# Side-chain swaps in an antibody against a cupin barrel

A histidine, with a ring that can both pack against carbon and form hydrogen bonds, sits in a surface loop of our target, a cupin 2 conserved barrel domain-containing protein from Alicyclobacillaceae. The binder facing it is an antibody Fv, the paired variable domains of a heavy and a light chain. Every structure and binding change described here comes from computation, and none has been measured.

Target sequence: MDLYSLQFRDKKIERVCQRGKSKFMQLSLQAGEGIEEHLAPLLLAVVILKGRIAFSTGNQKKEIGELEMLTLDANTLHAVEALEQSIVLLVLTPDDEEKREGIAQ

Starting design: VH: EVQLVESGGSVVQPGRALRLSCAASGIEFALYAYYWVRQAPGKGLEWLGVIDIYETPLYYADSVKGRFTISRDNSKNTLYLQMNSLRIEDTAVYYCAKLLIGKRGSYFGLDVWGQGTTVTVSS VL: QSVLTQPRSVSGSPGQSVTISCTGTSSDVGILKYVSWYQQHPGKAPKFMIYDVSKRASGVPDRFSGSKSGNTASLIISGLQAEDEADYYCSSYLGKGTFVFGGGTQLTVL

The predicted pose of the binder on its target:
Amino acid sequence: MDLYSLQFRDKKIERVCQRGKSKFMQLSLQAGEGIEEHLAPLLLAVVILKGRIAFSTGNQKKEIGELEMLTLDANTLHAVEALEQSIVLLVLTPDDEEKREGIAQ
Amino acid sequence: EVQLVESGGSVVQPGRALRLSCAASGIEFALYAYYWVRQAPGKGLEWLGVIDIYETPLYYADSVKGRFTISRDNSKNTLYLQMNSLRIEDTAVYYCAKLLIGKRGSYFGLDVWGQGTTVTVSS
Amino acid sequence: QSVLTQPRSVSGSPGQSVTISCTGTSSDVGILKYVSWYQQHPGKAPKFMIYDVSKRASGVPDRFSGSKSGNTASLIISGLQAEDEADYYCSSYLGKGTFVFGGGTQLTVL
Repeated sequence: MDLYSLQFRDKKIERVCQRGKSKFMQLSLQAGEGIEEHLAPLLLAVVILKGRIAFSTGNQKKEIGELEMLTLDANTLHAVEALEQSIVLLVLTPDDEEKREGIAQ
Repeated sequence: EVQLVESGGSVVQPGRALRLSCAASGIEFALYAYYWVRQAPGKGLEWLGVIDIYETPLYYADSVKGRFTISRDNSKNTLYLQMNSLRIEDTAVYYCAKLLIGKRGSYFGLDVWGQGTTVTVSS
Repeated sequence: QSVLTQPRSVSGSPGQSVTISCTGTSSDVGILKYVSWYQQHPGKAPKFMIYDVSKRASGVPDRFSGSKSGNTASLIISGLQAEDEADYYCSSYLGKGTFVFGGGTQLTVL
């Protein structure tokens, strides 16, 4: 049993831990800071612990705030912009659909 | 400005292992994906693989799959290529490069390259 | 066996225009969606020149241009200069972190 603190950190993105094939990452962003479009090879859950962000995928953009969560399919480009100081938990897990796609023709 | 500097290239015998490093400066290293690319003497460029901002390798070329591992240490602003079971055909200059993605995925490219480090595999 | 085919070499005289082609296989309609071009002088690293088919990277002279028609992308160099003598690679992003390079074209300036 391991305990992790999810307080605001100096670095904008850090790994909290990895348990098996699941990764737990934290964003710590000041207002106006963000992460530009990037690759997302795993199923992604985005959980707002504090603050509010704009989350963009292709043509869609959503604002999400404290205690809200969204999920994103693997291989979807996305970007993040903090609208206020934000702490975001990212959970990345293997997508069973992706494994079946690799086998399915 | 933004710089990538590869190191660790040397002359090694077949079957040995070697670890290459790529040090980044002038950039927030953790916020970008990075590629390894190699070039055999007198040959073209070959993409080897990529690691994302979530520290997940996304791709390995078939020529190196199972033998090479890409990793990163964001606390040291450094990208790594672990090369195991080296073969004569792995002789090349090895480059690291930064991925550039346009807004909403409008374009993709490698905008910053290191100067390369030379690996020679010979008996 | 690159999925992007480039001529092995092209040549031109100072002041002329040259075109370097990059042709995808006929079975991959979208292979040229995300084309970029790189210049490499002997003993040097590749330099990012053209992206999104036709956009110039910062500091690239406007005598370099790019275009695409059908299954062929082109790098066009007008007003050829001695310093343009280099190898040129086209590349395309295929999704899911995958890039491919063409075989490269050696440009000789006579």

Antibody residues carry H: for the heavy chain or L: for the light chain, and are numbered sequentially along each chain rather than by an antibody convention. Residues without a prefix belong to the target.

The histidine is H38, in a loop running from E36 to L42. In the starting model, the antibody's CDR-H2 loop lies against this stretch, with H:Y54 hydrogen bonding to H38 and H78 and reaching the strand residues I13, L90 and L92. CDR-H1 meets K12, CDR-H3 covers E37 and L77, and CDR-L3 touches N75. Each variant is made from the best design so far and compared with it.

1. What happens with L:Y93→R, in CDR-L3? Predicted affinity decreases sharply. The tyrosine only grazes L39, and so does the arginine, so the direct contact explains little. Elsewhere, H:G105 gains a backbone hydrogen bond to E37 while H:F108 loses its packing on L77. The aromatic ring may help support the neighboring CDR-H3 loop in a way that a flexible, charged chain cannot.

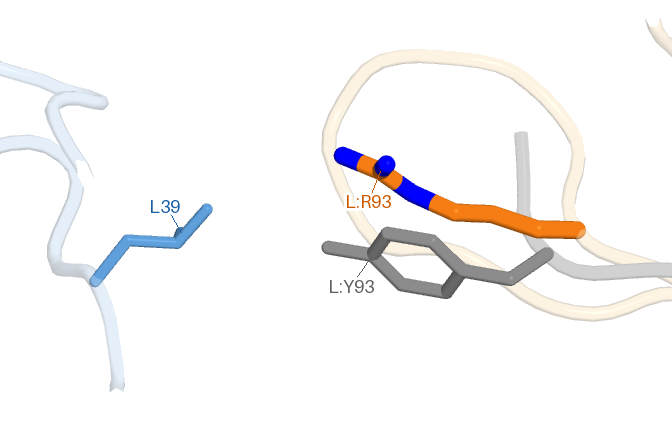
L:Y93→R beside L39, with the old side chain in gray, the new one in orange and the target's residues in blue. Only one of the repeated predictions is pictured each time, with dashes for its possible hydrogen bonds; some don't hold up in repeat predictions, and the text doesn't count them.

2. How does H:I53→L fare in CDR-H2? The swap is predicted to be tolerated, with essentially no change. Isoleucine packs against both I13 and H38. Leucine, equally large and hydrophobic but branched one carbon farther out, keeps H38 and lets go of I13. The I13 contact seems dispensable here, but there is no gain, so isoleucine stays.

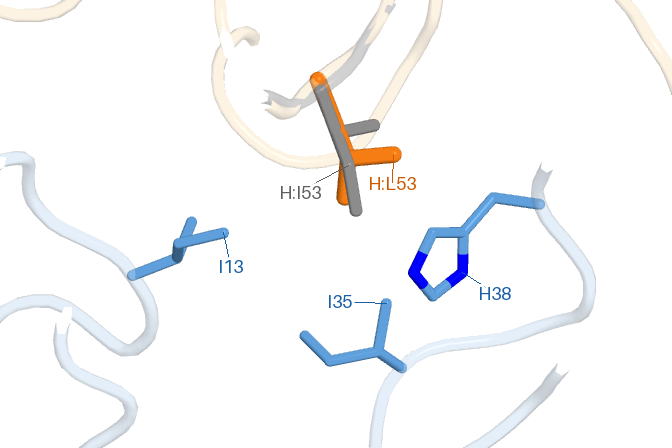
H:I53→L with the target's I13, I35 and H38.

3. What does H:L58→F do, farther along CDR-H2? Computed binding goes up, and this becomes the best design so far. Leucine lies against L39 and P41, while in this model phenylalanine rests on P41. Aromatic faces often stack well on proline rings, which may account for the gain. The surroundings adjust too: H:D52 now packs on A40 and H:R104 on N59, while H:Y54 loses its packing against H78. The phenylalanine is carried forward.

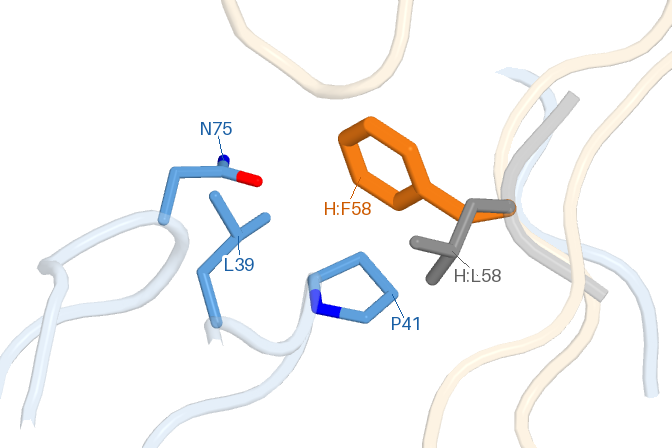
H:L58→F with the target's L39, P41 and N75.

4. What comes of H:I101→P, in CDR-H3? It is expected to hurt. Isoleucine packs on E37 and L77, and proline gives up both to touch E36. The contacts around it are reshuffled: H:K103 gains a backbone hydrogen bond to E37, H:Y107 reaches H38 and H:F58 meets L39, while H:R104 stops packing on G58 and N59. The new contacts apparently do not make up for a hydrophobic side chain seated against L77.

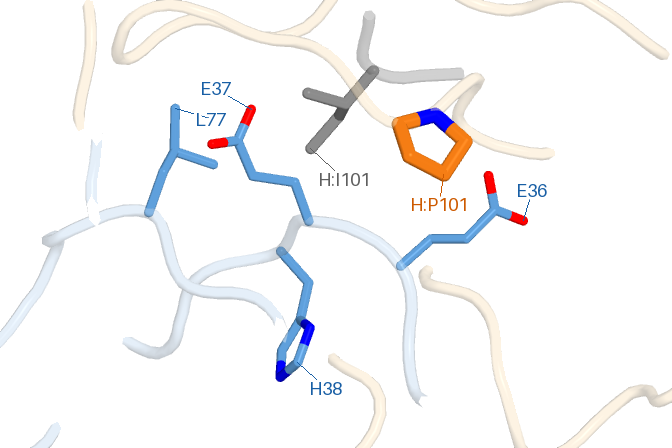
H:I101→P with the target's E36, E37, H38 and L77.

5. And H:F108→K, later in the same loop? Computed binding goes down by a wide margin. Phenylalanine can pack against L77, whereas lysine finds no lasting contact with the target. H:I101 also comes off L77 and H:R104 off G58 and N59, although H:G105 adds a backbone hydrogen bond to E37. A charged amine is a poor partner for leucine, and the wider changes suggest that the ring also braces the loop.

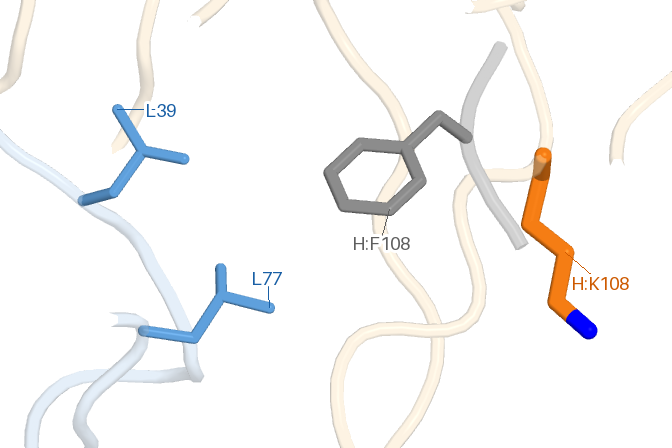
H:F108→K with the target's L39 and L77.

6. What is the effect of H:D52→R, in CDR-H2? It is predicted to be severely damaging. The short aspartate tucks against A40. With arginine, the antibody can no longer be placed reliably on the target, so there are no trustworthy new contacts to compare. A much longer side chain may simply not fit here, though size and charge change together and either could be responsible.

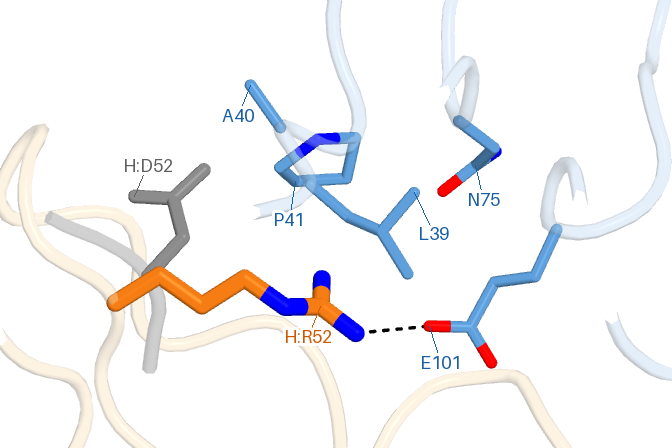
H:D52→R with the target's L39, A40, P41, N75 and E101.

7. Back in CDR-H3, how does H:I101→L turn out? Predicted affinity decreases steeply. Leucine packs on H38 and abandons the isoleucine's partners, E37 and L77. H:R104 gains a hydrogen bond to N59 but leaves G58, and H:L31 leaves K12. Proline and leucine both miss the same partners, suggesting that this position depends on isoleucine's particular shape as well as its hydrophobicity. The contacts do not reveal why leucine fares worse than proline.

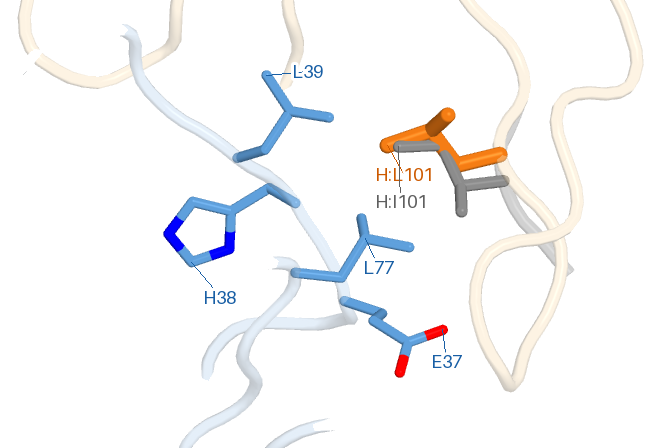
H:I101→L with the target's E37, H38, L39 and L77.

8. What does H:I53→L do now that H:F58 is in place? Computed binding stays about level. As before, leucine holds on to H38 and loses I13. H:F58 picks up packing on L39 and A40, with no net benefit. The same result in both backgrounds suggests that either aliphatic side chain can serve here, and the design keeps isoleucine.

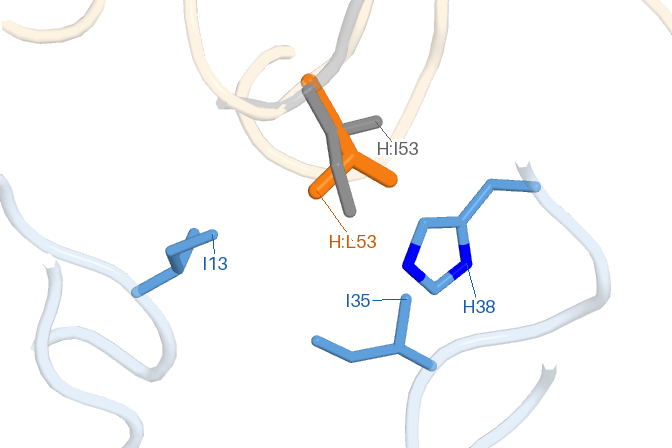
H:I53→L in the H:F58 background, with the target's I13, I35 and H38.

9. How does the design respond to H:G102→L, in CDR-H3? Predicted affinity decreases. Both residues merely brush E37, so the added bulk buys no real packing. H:F58 gains L39, but H:I101 slips off L77 and H:R104 off G58 and N59. Glycine allows backbone angles that other residues resist, and the loop may need that freedom to position its neighbors.

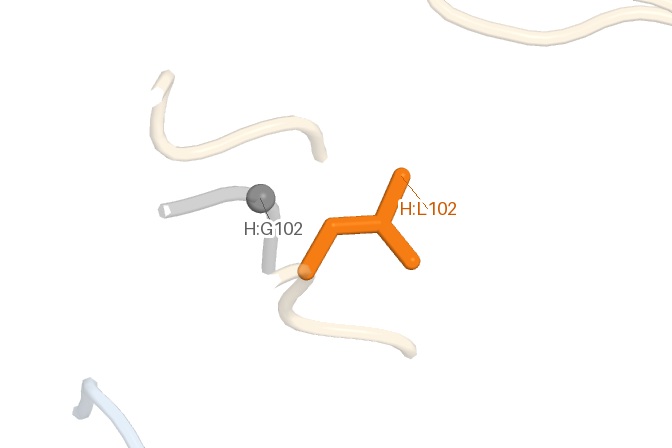
H:G102→L, with no target residue close enough to be drawn.

10. What about H:E28→F, over in CDR-H1? This swap is expected to hurt badly. Glutamate lies along K12 and forms a salt bridge with it, while phenylalanine makes no steady contact with the target. New packing of H:F58 on L39 and H:Y59 on I103 does not compensate. The likely cost is the lost charge pair, since a neutral ring cannot replace a carboxylate as the lysine's counterion.

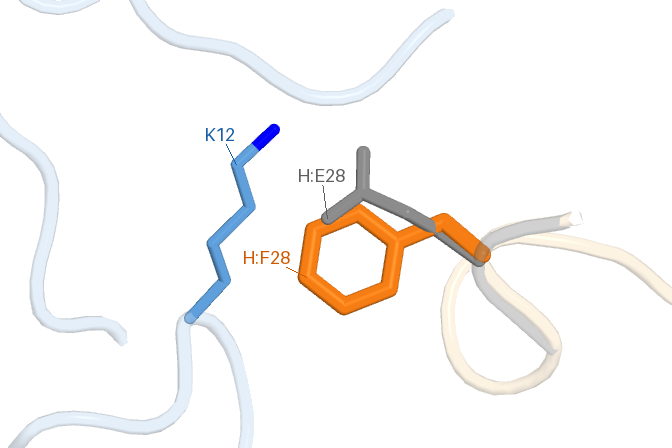
H:E28→F with the target's K12.

11. Where does H:I53→R leave the design? Computed binding goes down heavily. Arginine keeps isoleucine's packing on I13 and H38, adds I35, and hydrogen bonds to H38 and to the backbone of E36 and E37. Meanwhile H:D52 loses A40, H:R104 loses N59 and L:K96 loses N75. Since leucine is tolerated here, a plausible reading is that burying a long, charged side chain costs more than its hydrogen bonds repay. A richer set of contacts need not mean a better design.

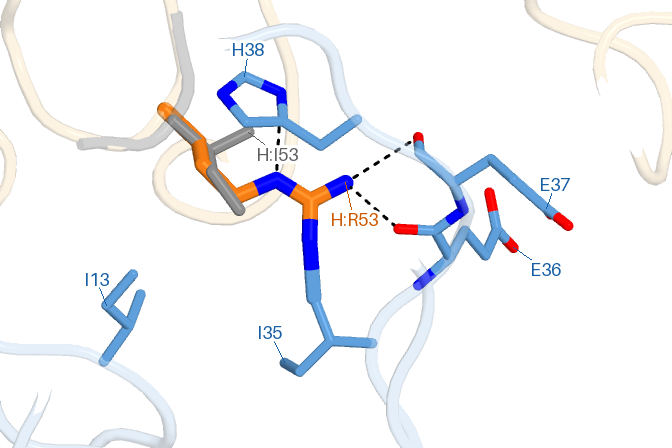
H:I53→R with the target's I13, I35, E36, E37 and H38.

12. What follows from H:R104→Q, in CDR-H3? Predicted affinity hardly moves, and arginine is retained. Glutamine preserves the backbone hydrogen bond to E37 but drops the packing on G58 and N59. That packing, like the positive charge, therefore appears to contribute little. This also suggests that its loss in earlier variants was a side effect rather than the main reason they suffered.

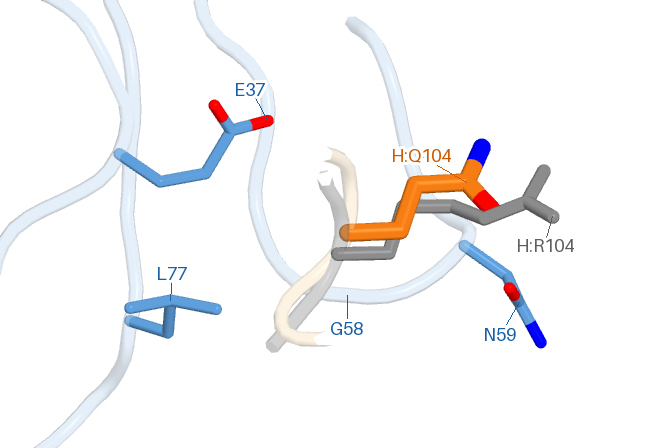
H:R104→Q with the target's E37, G58, N59 and L77.

13. How does H:Y59→N play out in CDR-H2? It is predicted to be advantageous, making this the best design so far. Tyrosine has only a glancing contact with G102, near the target's C terminus, and asparagine has no steady contact at all. The contacts do not explain the gain. A smaller polar residue might suit the local backbone or leave more room for the target's tail, but that is conjecture. The asparagine is carried forward alongside H:F58.

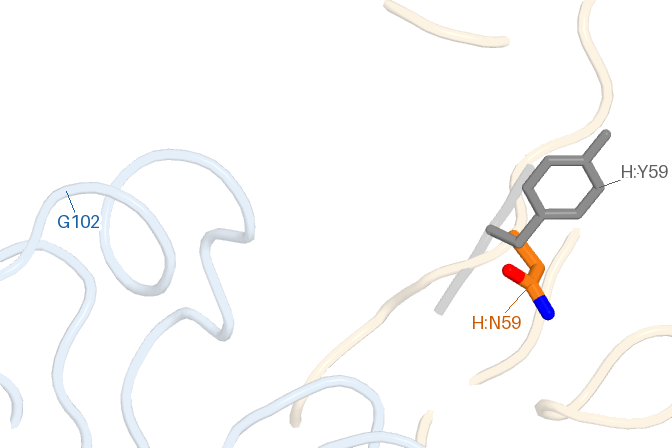
H:Y59→N with the target's G102.

14. What does H:Y32→H bring to CDR-H1? The swap is predicted to be neutral and is not kept. Tyrosine just skims E36, and the smaller histidine ring does not stay in touch with the target. With so little contact to lose, this position seems able to take either ring.

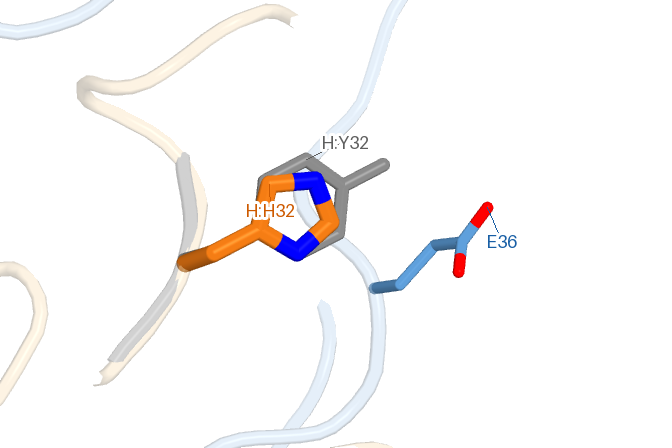
H:Y32→H with the target's E36.

15. What is the result of H:K103→R, in CDR-H3? Computed binding is much the same, so lysine remains. Each side chain has only a marginal contact with E37. An acidic neighbor might look inviting for arginine, but no salt bridge appears, and exchanging one long positive residue for another changes little.

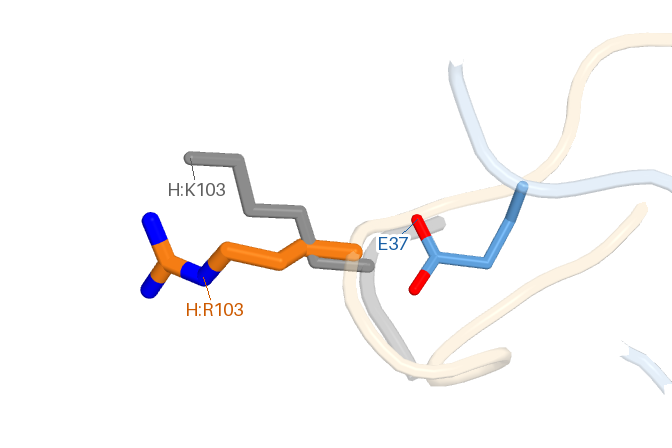
H:K103→R with the target's E37.

16. How does H:F58→E compare, in CDR-H2? It is expected to hurt, and phenylalanine stays. In the best design so far, the ring lies against both L39 and P41, while glutamate reaches only P41. H:Y54 also trades packing on M25 for packing on H78. Leucine, phenylalanine and glutamate all touch P41, so the nature of the contact probably matters: a broad nonpolar face suits this patch, and a carboxylate has no charge to pair with there.

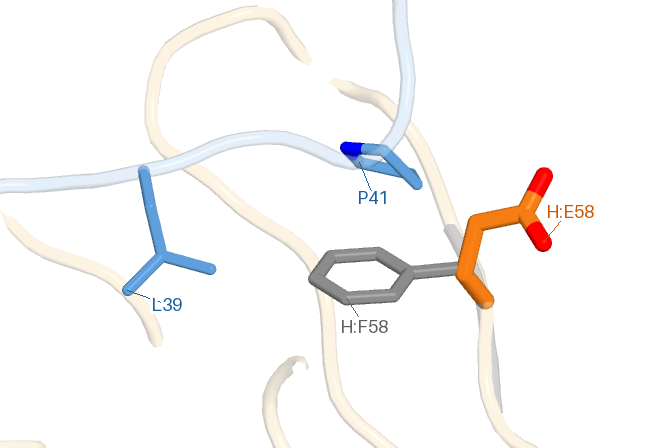
H:F58→E with the target's L39 and P41.

The best design overall is variant 13, which carries H:L58→F + H:Y59→N. Its predicted binding is far better than that of the starting design, and its interface is modelled with confidence.

Final design: VH: EVQLVESGGSVVQPGRALRLSCAASGIEFALYAYYWVRQAPGKGLEWLGVIDIYETPFNYADSVKGRFTISRDNSKNTLYLQMNSLRIEDTAVYYCAKLLIGKRGSYFGLDVWGQGTTVTVSS VL: QSVLTQPRSVSGSPGQSVTISCTGTSSDVGILKYVSWYQQHPGKAPKFMIYDVSKRASGVPDRFSGSKSGNTASLIISGLQAEDEADYYCSSYLGKGTFVFGGGTQLTVL

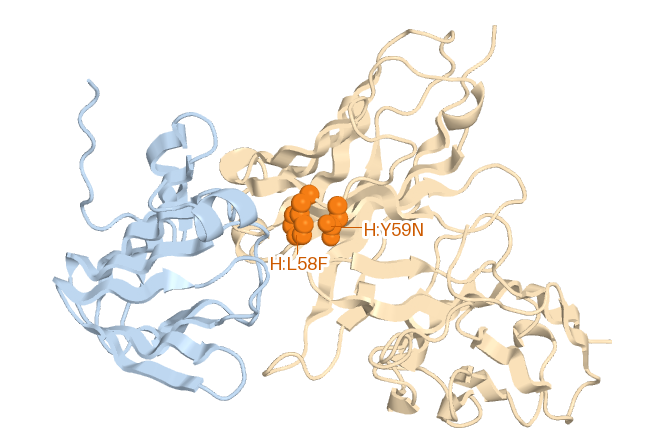
The whole final complex, with the target in pale blue, the antibody in pale orange and the side chains that differ from the start as orange spheres.

So what does this target want from a binder? In the final model, CDR-H2 carries most of the interface. H:Y54 nestles among I13, M25, H38, A40, L90 and L92 and hydrogen bonds to H38 and H78. H:E55 forms a salt bridge with R15, and H:T56 hydrogen bonds to K23 and packs on P41 and L42. These residues were never swapped, so their importance is inferred from the structure alone.

Around that core, the predictions favor an aromatic ring at H:58 over L39 and P41, isoleucine or leucine at H:53 against H38, and the short aspartate at H:52 beside A40. They favor glutamate at H:28 to pair with K12, and asparagine over tyrosine at H:59 for reasons that remain unclear. In CDR-H3 they favor isoleucine at H:101 against E37 and L77, followed by glycine at H:102. The rings of H:F108 and L:Y93 appear worth keeping, possibly as structural support, while H:32, H:103 and H:104 accept the modest swaps tried.

The predictions argue against putting charged side chains on the nonpolar patches, crowding the H38 loop with arginine, removing the K12 salt bridge, or making any swap that pulls CDR-H3 away from L77.